Researcher: The target is arsenate reductase: MITIYQYPKCSTCQRAMTELKQLVSDFEVIDVKANPPKAQDLKHWMETSGYTIKNFFNTSGNSYRDLGLKDKIDHLSLDEAAELLATDGMLIKRPILIKDGNVLQVGYRKPYQDLNLS

The starting binder is a nanobody: EVQLVESGGGVVQPGGSLRLSCAASGFTFSEYAMSWVRQAPGKGPEWVSGITEDGDGTLYADSVKGRFTISRDNSKNTLYLQMNSLRPEDTALYYCARDDDIDGGDLGYVSSQGTLVTVSS

Predicted starting complex, target first:
Amino acid sequence: MITIYQYPKCSTCQRAMTELKQLVSDFEVIDVKANPPKAQDLKHWMETSGYTIKNFFNTSGNSYRDLGLKDKIDHLSLDEAAELLATDGMLIKRPILIKDGNVLQVGYRKPYQDLNLS
Amino acid sequence: EVQLVESGGGVVQPGGSLRLSCAASGFTFSEYAMSWVRQAPGKGPEWVSGITEDGDGTLYADSVKGRFTISRDNSKNTLYLQMNSLRPEDTALYYCARDDDIDGGDLGYVSSQGTLVTVSS
């Protein structure tokens, strides 16, 4: 089961969605602002994905800047980061591509065709 | 004041190469993914390539894959586009753009002059 957490107004997410539709006939689409992932899921993803805690944050967003996270991000525990990300979906780096509950990619970093989608 | 200033455009023959630069100022460059966008005469804007904040991820439109290479130097606040094997259809005004953050409103795009690339014999 392929799931993509995305924000529909984000042009990067729109490009990722266009590619994903070419590769997979069925997948779940979640608006990260309307339905942010739970802290427990975010913690699992950060623990198991190989991506850094900072990779899960939208560093260019107003929410990130307003919280002063540039100076704090390297000092957040995993639990603190997961709780923060769960409170404001605009803090979450997007898109996030999930297969069977596990992260395939955080952000749009390389073509989805190069990933194991089956 | 947020600024993006492109340079490196010019007139080249088909098969030639150019390297575009985009100097960024007025914001923390390393926090933003960046893109190149082009606009050919009489056409709308076309996304060309994008690069992640840390430079580790790169993506290309199908029309330029294998010919163009995007890169960045966060220590110099500069974005680059190496364009090889240029074709007449690559003729366009090239802009660098900060990737959008829609809830940030004002950061998804920054106006700039662009740099003109003309590919003709």

Where do they meet?

Modeller: The site spans target loops around Lys9, Thr59, Lys93 and Arg109, plus helical residues including Arg15, Arg65 and Lys70. Numbering is sequential along each chain, with no antibody scheme. All structures and binding effects here are computed predictions, not experimental measurements.

Researcher: Binder Tyr32 rests against target Ser60 and hydrogen-bonds to Arg65. How do you rate Tyr32Trp?

Modeller: Very harmful to predicted binding. The mutant has no reliable docked arrangement, so its contacts are unknown, but the larger indole may not fit here.

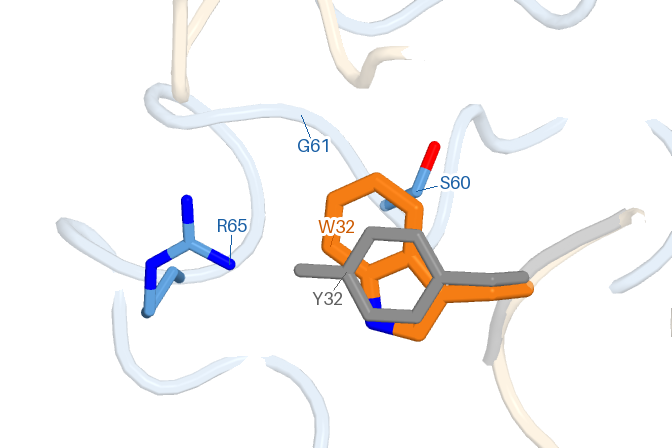
Tyr32Trp overlaid on the incumbent's pose near target Ser60, Gly61 and Arg65, with the old side chain gray, the new orange and target residues blue. The close-ups each come from a single predicted structure, whose polar contacts are dashed; the description keeps to bonds found in a majority of the models.

Researcher: Binder Glu31 touches target Thr59 and makes a backbone hydrogen bond to it, while Ala33 has no steady partner. With Glu31Leu/Ala33Glu, does the binder hold on any differently?

Modeller: Yes, it is predicted to hold on better, and this becomes the incumbent. Leu31 keeps both contacts, and Glu33 forms a salt bridge with target Lys93. That charge pair plausibly explains the gain, though neither mutation is tested alone.

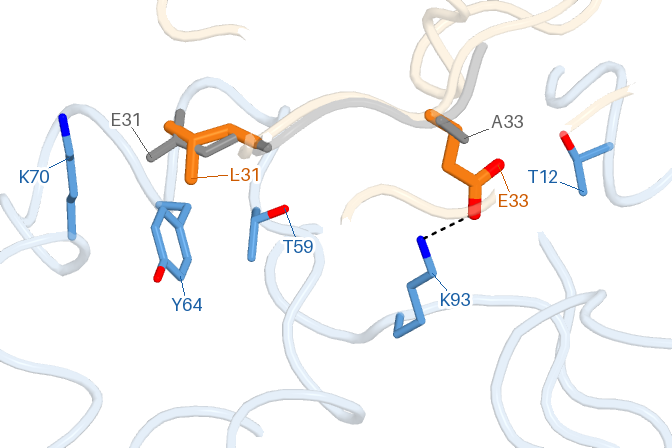
Glu31Leu/Ala33Glu with target Thr12, Thr59, Lys70 and Lys93.

Researcher: Binder Ile102 only grazes target Tyr7, Lys9, Asn62, Met90 and Arg94. Is binding preserved in Ile102Gly?

Modeller: Preserved and improved, by prediction, so it is carried forward. Gly102 makes similarly faint contacts, which don't explain the gain. Glycine may let the loop settle more comfortably.

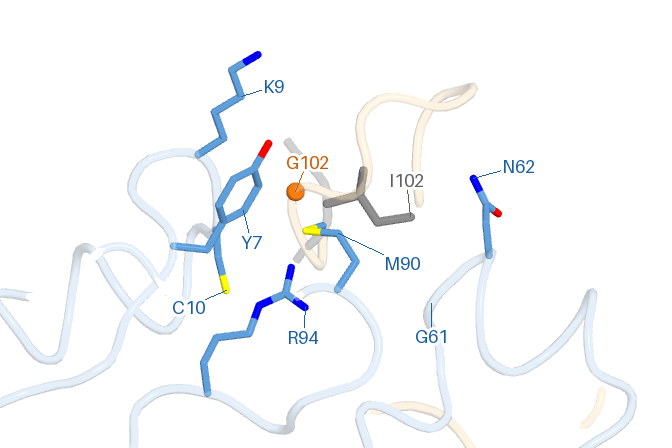
Ile102Gly among target Tyr7, Lys9, Cys10, Asn62, Met90 and Arg94.

Researcher: Binder Glu53 forms a salt bridge with target Lys93. Is complex formation favoured or disfavoured by Glu53His?

Modeller: Strongly disfavoured in the prediction, with no dependable pose. Histidine cannot supply a negative charge, so losing the pairing with lysine is the likely cause.

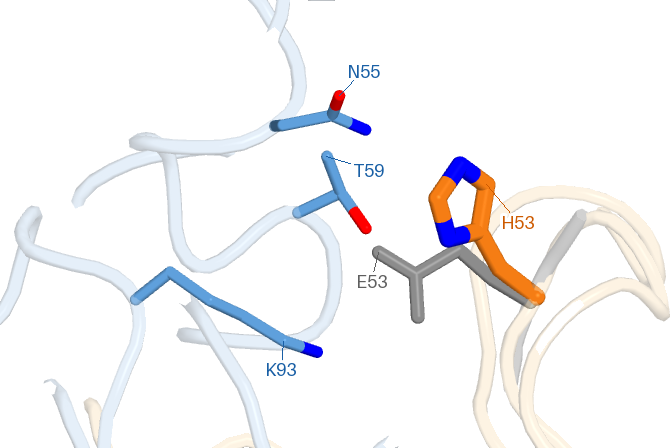
Glu53His overlaid on the incumbent's pose near target Asn55, Thr59 and Lys93.

Researcher: Back to binder Tyr32, which contacts target Ser60 and Arg65. Rate Tyr32Phe.

Modeller: Most likely neutral for predicted binding, so the incumbent stays. Phe32 still lies against target Ser60 but loses the hydrogen bond to Arg65, while binder Leu31 gains a backbone bond with Ser60. The hydroxyl seems dispensable.

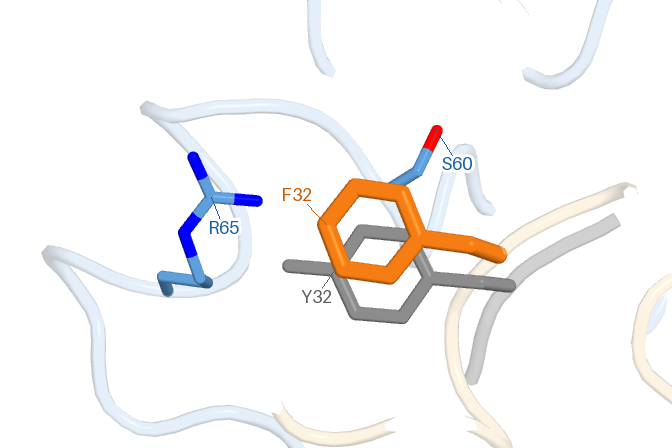
Tyr32Phe beside target Ser60 and Arg65.

Researcher: Binder Glu33 hydrogen-bonds to target Thr12 and pairs with Lys93, and binder Asp54 pairs with target Arg109. Does Glu33Asn/Asp54Glu change the hold?

Modeller: Yes, the modelled hold weakens. Asn33 hardly reaches target Lys93, and binder Glu54 switches to target Lys54. Binder Asp56, Asp100 and Asp101 gain contacts with target Arg109, Ser11 and Cys10 respectively, without making up the loss. The missing bridge to Lys93 is a plausible cause, but either mutation could be responsible.

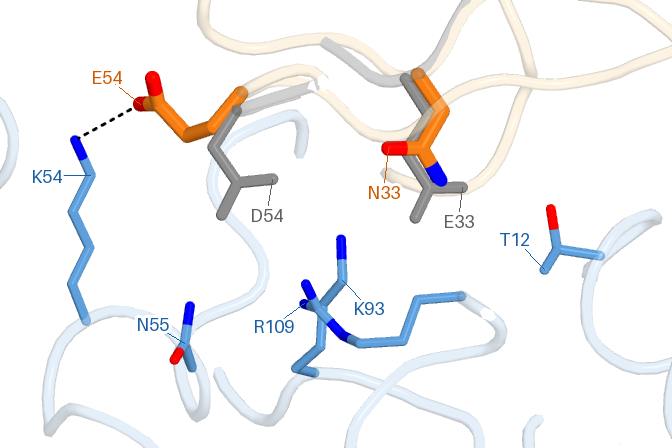
Glu33Asn/Asp54Glu with target Thr12, Lys54, Lys93 and Arg109.

Researcher: Binder Asp100 makes a backbone hydrogen bond to target Ser11. Does binding survive Asp100Ser?

Modeller: Yes, predicted binding is essentially preserved, and the incumbent stays. Ser100 keeps that bond and adds one between the two backbones. Main-chain bonding probably explains why the carboxylate can be spared.

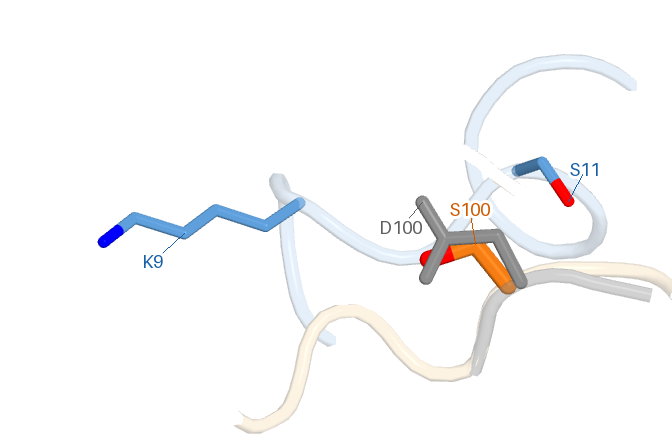
Asp100Ser near target Lys9 and Ser11.

Researcher: Binder Thr28 just brushes target Lys70. Does Thr28Ser favour or disfavour the complex?

Modeller: Neither; computed formation is unaffected, and Thr28 stays. Serine brushes the same lysine, suggesting that threonine's methyl group contributes little.

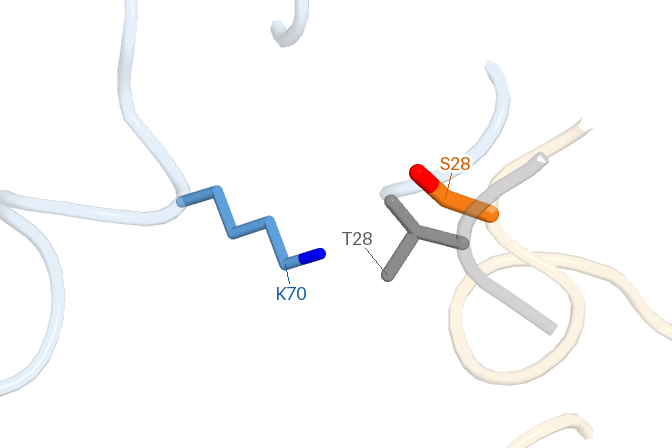
Thr28Ser beside target Lys70.

Researcher: Binder Leu59 lies against target Tyr108, Arg109, Lys110 and Pro111. Binder Asp103 contacts target Gly61, Asn62 and Met90, hydrogen-bonding to the Asn62 backbone. How does Leu59Trp/Asp103Gln rate?

Modeller: Very harmful, the prediction says, and no credible pose emerges. Tryptophan could crowd its loop, or glutamine could disrupt aspartate's hydrogen bond. This pair alone cannot separate the two.

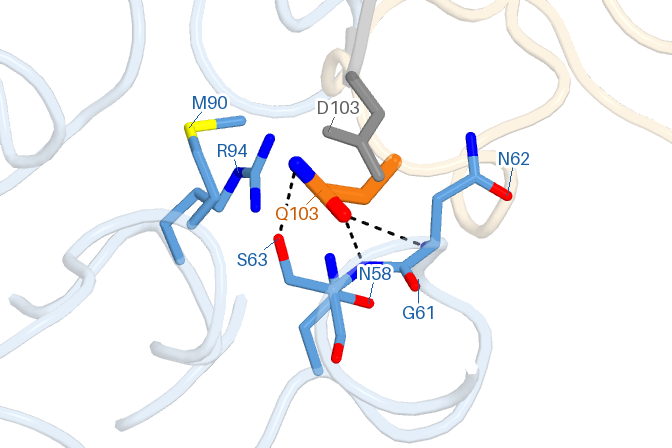
Asp103Gln with target Gly61, Asn62, Met90 and Arg94.

Researcher: Binder Leu31 touches target Thr59 and bonds to it through the backbone, while binder Gly102 skims target Tyr7, Lys9, Cys10, Met90 and Arg94. Does Leu31His/Gly102Met hold on differently?

Modeller: Yes, it is expected to hold less well. Yet His31 keeps the old contacts and adds target Lys70, Met102 meets target Asn62, and binder Asp101 settles against target Arg94. Added contacts don't explain a loss. Giving up glycine's flexibility would fit the Ile102Gly result, though histidine may also contribute.

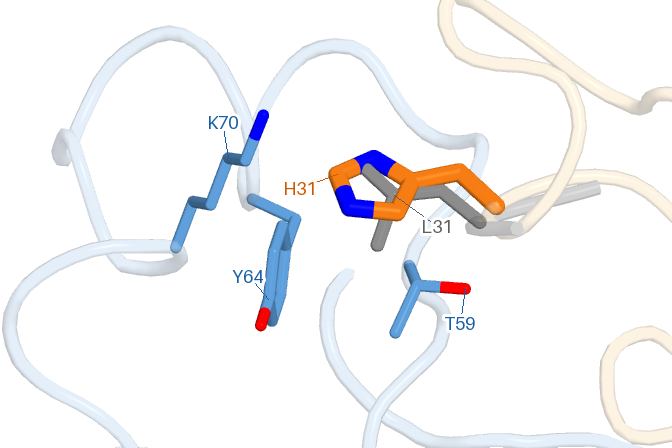
Leu31His near target Thr59, Tyr64 and Lys70.

Researcher: Binder Asp56 lightly touches target Arg109, and binder Leu59 covers the target loop from Tyr108 to Pro111. Is binding preserved in Asp56Lys/Leu59Trp?

Modeller: No, predicted binding is greatly reduced, with no trustworthy pose. Lysine could be repelled by target Arg109, but suspicion also falls on Leu59Trp, now shared by two badly weakened mutants.

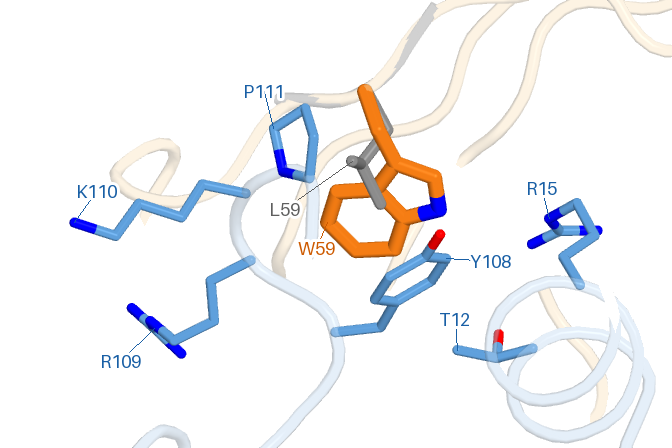
Leu59Trp from the double mutant, overlaid on the incumbent's pose near target Arg15 and Tyr108 to Pro111.

Researcher: Take Leu59Trp alone, replacing the leucine on that same target loop. Is complex formation favoured or disfavoured?

Modeller: Strongly disfavoured, as modelled, again without a settled pose. This mutation suffices for a large loss, probably because the space suits leucine but not a broad, rigid ring. The separate effects of Asp103Gln and Asp56Lys remain unknown.

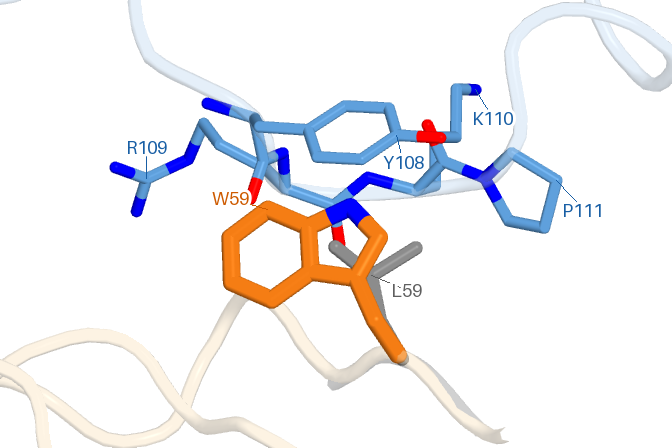
Leu59Trp overlaid on the incumbent's pose against target Tyr108, Arg109, Lys110 and Pro111.

Researcher: Rate Thr28Ala, at the binder threonine that grazes target Lys70.

Modeller: Neutral, most likely, going by the prediction, and it isn't adopted. Ala28 has no steady target contact, so that glancing touch appears to be worth little.

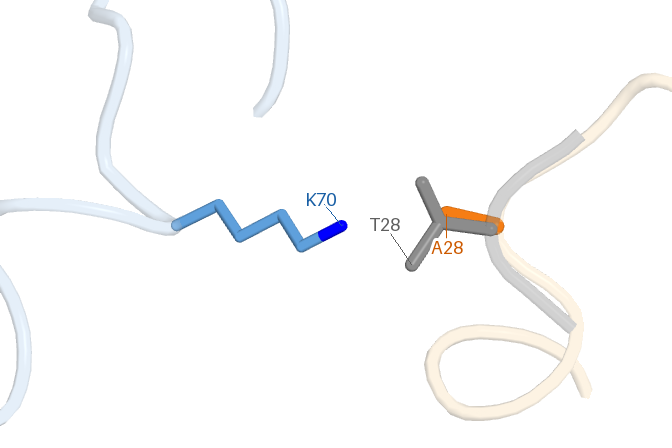
Thr28Ala near target Lys70.

Researcher: Binder Tyr32 contacts target Ser60 and Arg65, and binder Asp99 forms a salt bridge with target Arg15. If we swap in Tyr32Thr/Asp99Ala, does the hold change?

Modeller: Not really; the predicted hold is as before, and the incumbent stays. Thr32 still meets target Ser60, Ala99 only skims target Thr12, and binder Leu31 gains contact with target Lys70. Both arginine interactions vanish, so they seem dispensable, although the changes could offset each other.

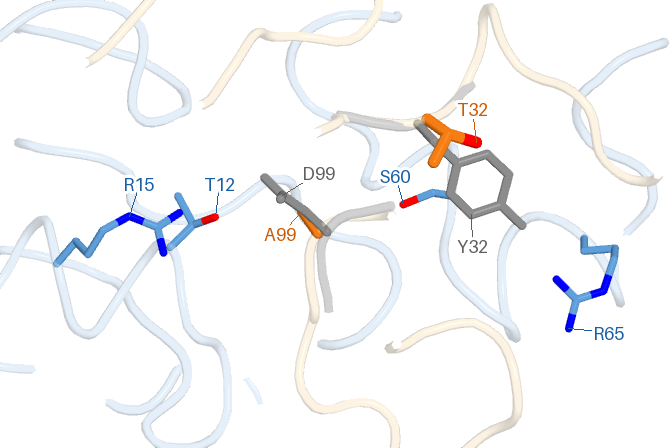
Tyr32Thr/Asp99Ala with target Thr12, Arg15, Ser60 and Arg65.

Researcher: Binder Leu107 has no lasting contact with the target. Is binding preserved in Leu107Gly?

Modeller: Preserved and improved in the prediction, making this the incumbent. Gly107 lightly touches target Ser60, Asn62 and Arg65, and binder Asp103 gains a backbone hydrogen bond to target Asn62. Removing the side chain may let the loop approach more closely.

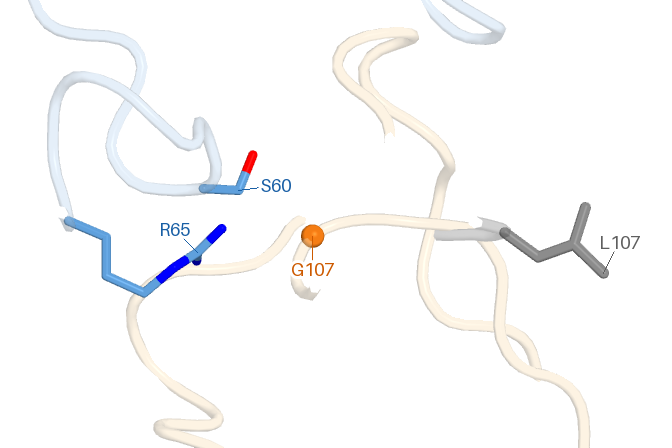
Leu107Gly near target Ser60 and Arg65, with the previous binder overlaid on the new pose.

Researcher: Binder Leu31 now rests on target Thr59, with backbone hydrogen bonds to Thr59 and Ser60. Does Leu31Asp favour or disfavour the complex?

Modeller: Neither, by prediction, so Leu31 stays. Asp31 keeps all those contacts, though binder Asp101 loses a hydrogen bond to target Asn58. That such different side chains perform alike suggests this position works mainly through its backbone.

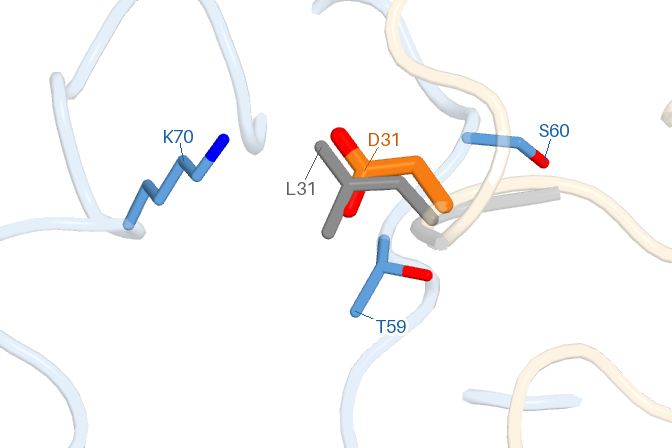
Leu31Asp beside target Thr59, Ser60 and Lys70.

Researcher: In this incumbent, binder Thr28 sits against target Lys70. How do you rate Thr28Val?

Modeller: Most likely neutral for computed binding, and it isn't carried forward. Valine has a similar shape and keeps the contact, so the hydroxyl appears unnecessary.

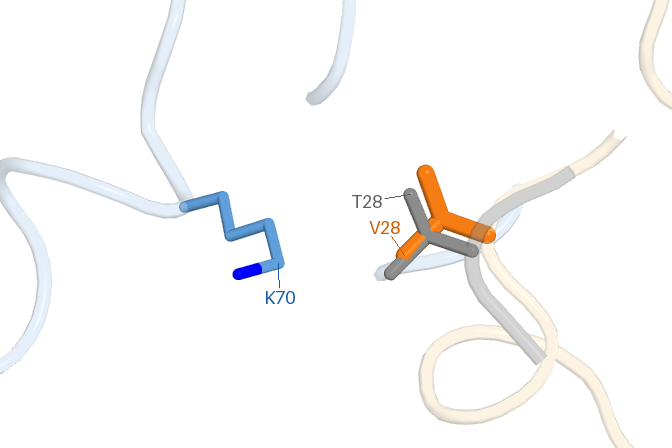
Thr28Val beside target Lys70.

Researcher: Binder Gly107 skims target Ser60, Asn62 and Arg65. Does the Gly107Ile mutant hold on any differently?

Modeller: Yes, it is predicted to lose some hold. Ile107 makes no steady target contact, just like the earlier leucine. Both results suggest that the loop benefits from glycine's small size or backbone freedom.

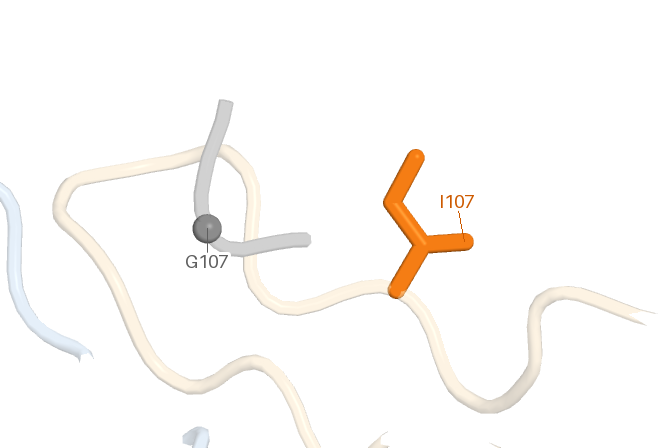
Gly107Ile, with the incumbent overlaid on the new pose and no target residue close enough to draw.

Researcher: Which design ranks highest overall?

Modeller: The one carrying Glu31Leu/Ala33Glu/Ile102Gly/Leu107Gly, which has a confidently modelled interface and far better predicted binding than the start: EVQLVESGGGVVQPGGSLRLSCAASGFTFSLYEMSWVRQAPGKGPEWVSGITEDGDGTLYADSVKGRFTISRDNSKNTLYLQMNSLRPEDTALYYCARDDDGDGGDGGYVSSQGTLVTVSS

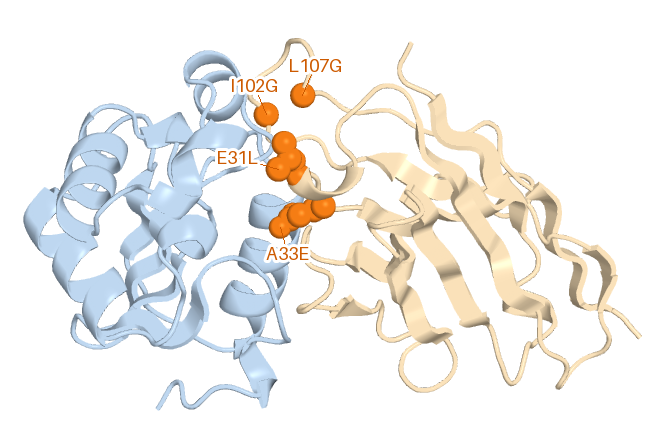
The whole final complex, with the target pale blue, the binder pale orange and side chains that differ from the start as orange spheres.

Researcher: What does this target want from a binder?

Modeller: The predictions favour acidic side chains facing target Lys93. Binder Glu53 has the clearest support, while the evidence for Glu33 comes from paired mutations. They also favour leucine at binder position 59, against target Tyr108, Lys110 and Pro111. Nearby, binder Thr52, Asp54 and Thr58 engage target Arg109, and binder Trp47 lies against target Arg15, though none is tested alone.

Glycine is favoured at binder positions 102 and 107, perhaps helping that loop present Asp100, Asp101, Asp103 and Gly104 for hydrogen bonding. Binder positions 28, 31 and 100 are more forgiving, and position 32 accepts tyrosine, phenylalanine or, alongside Asp99Ala, threonine.

The predictions argue against tryptophan at binder positions 32 and 59, histidine in place of Glu53, and bulky hydrophobic side chains at 102 and 107.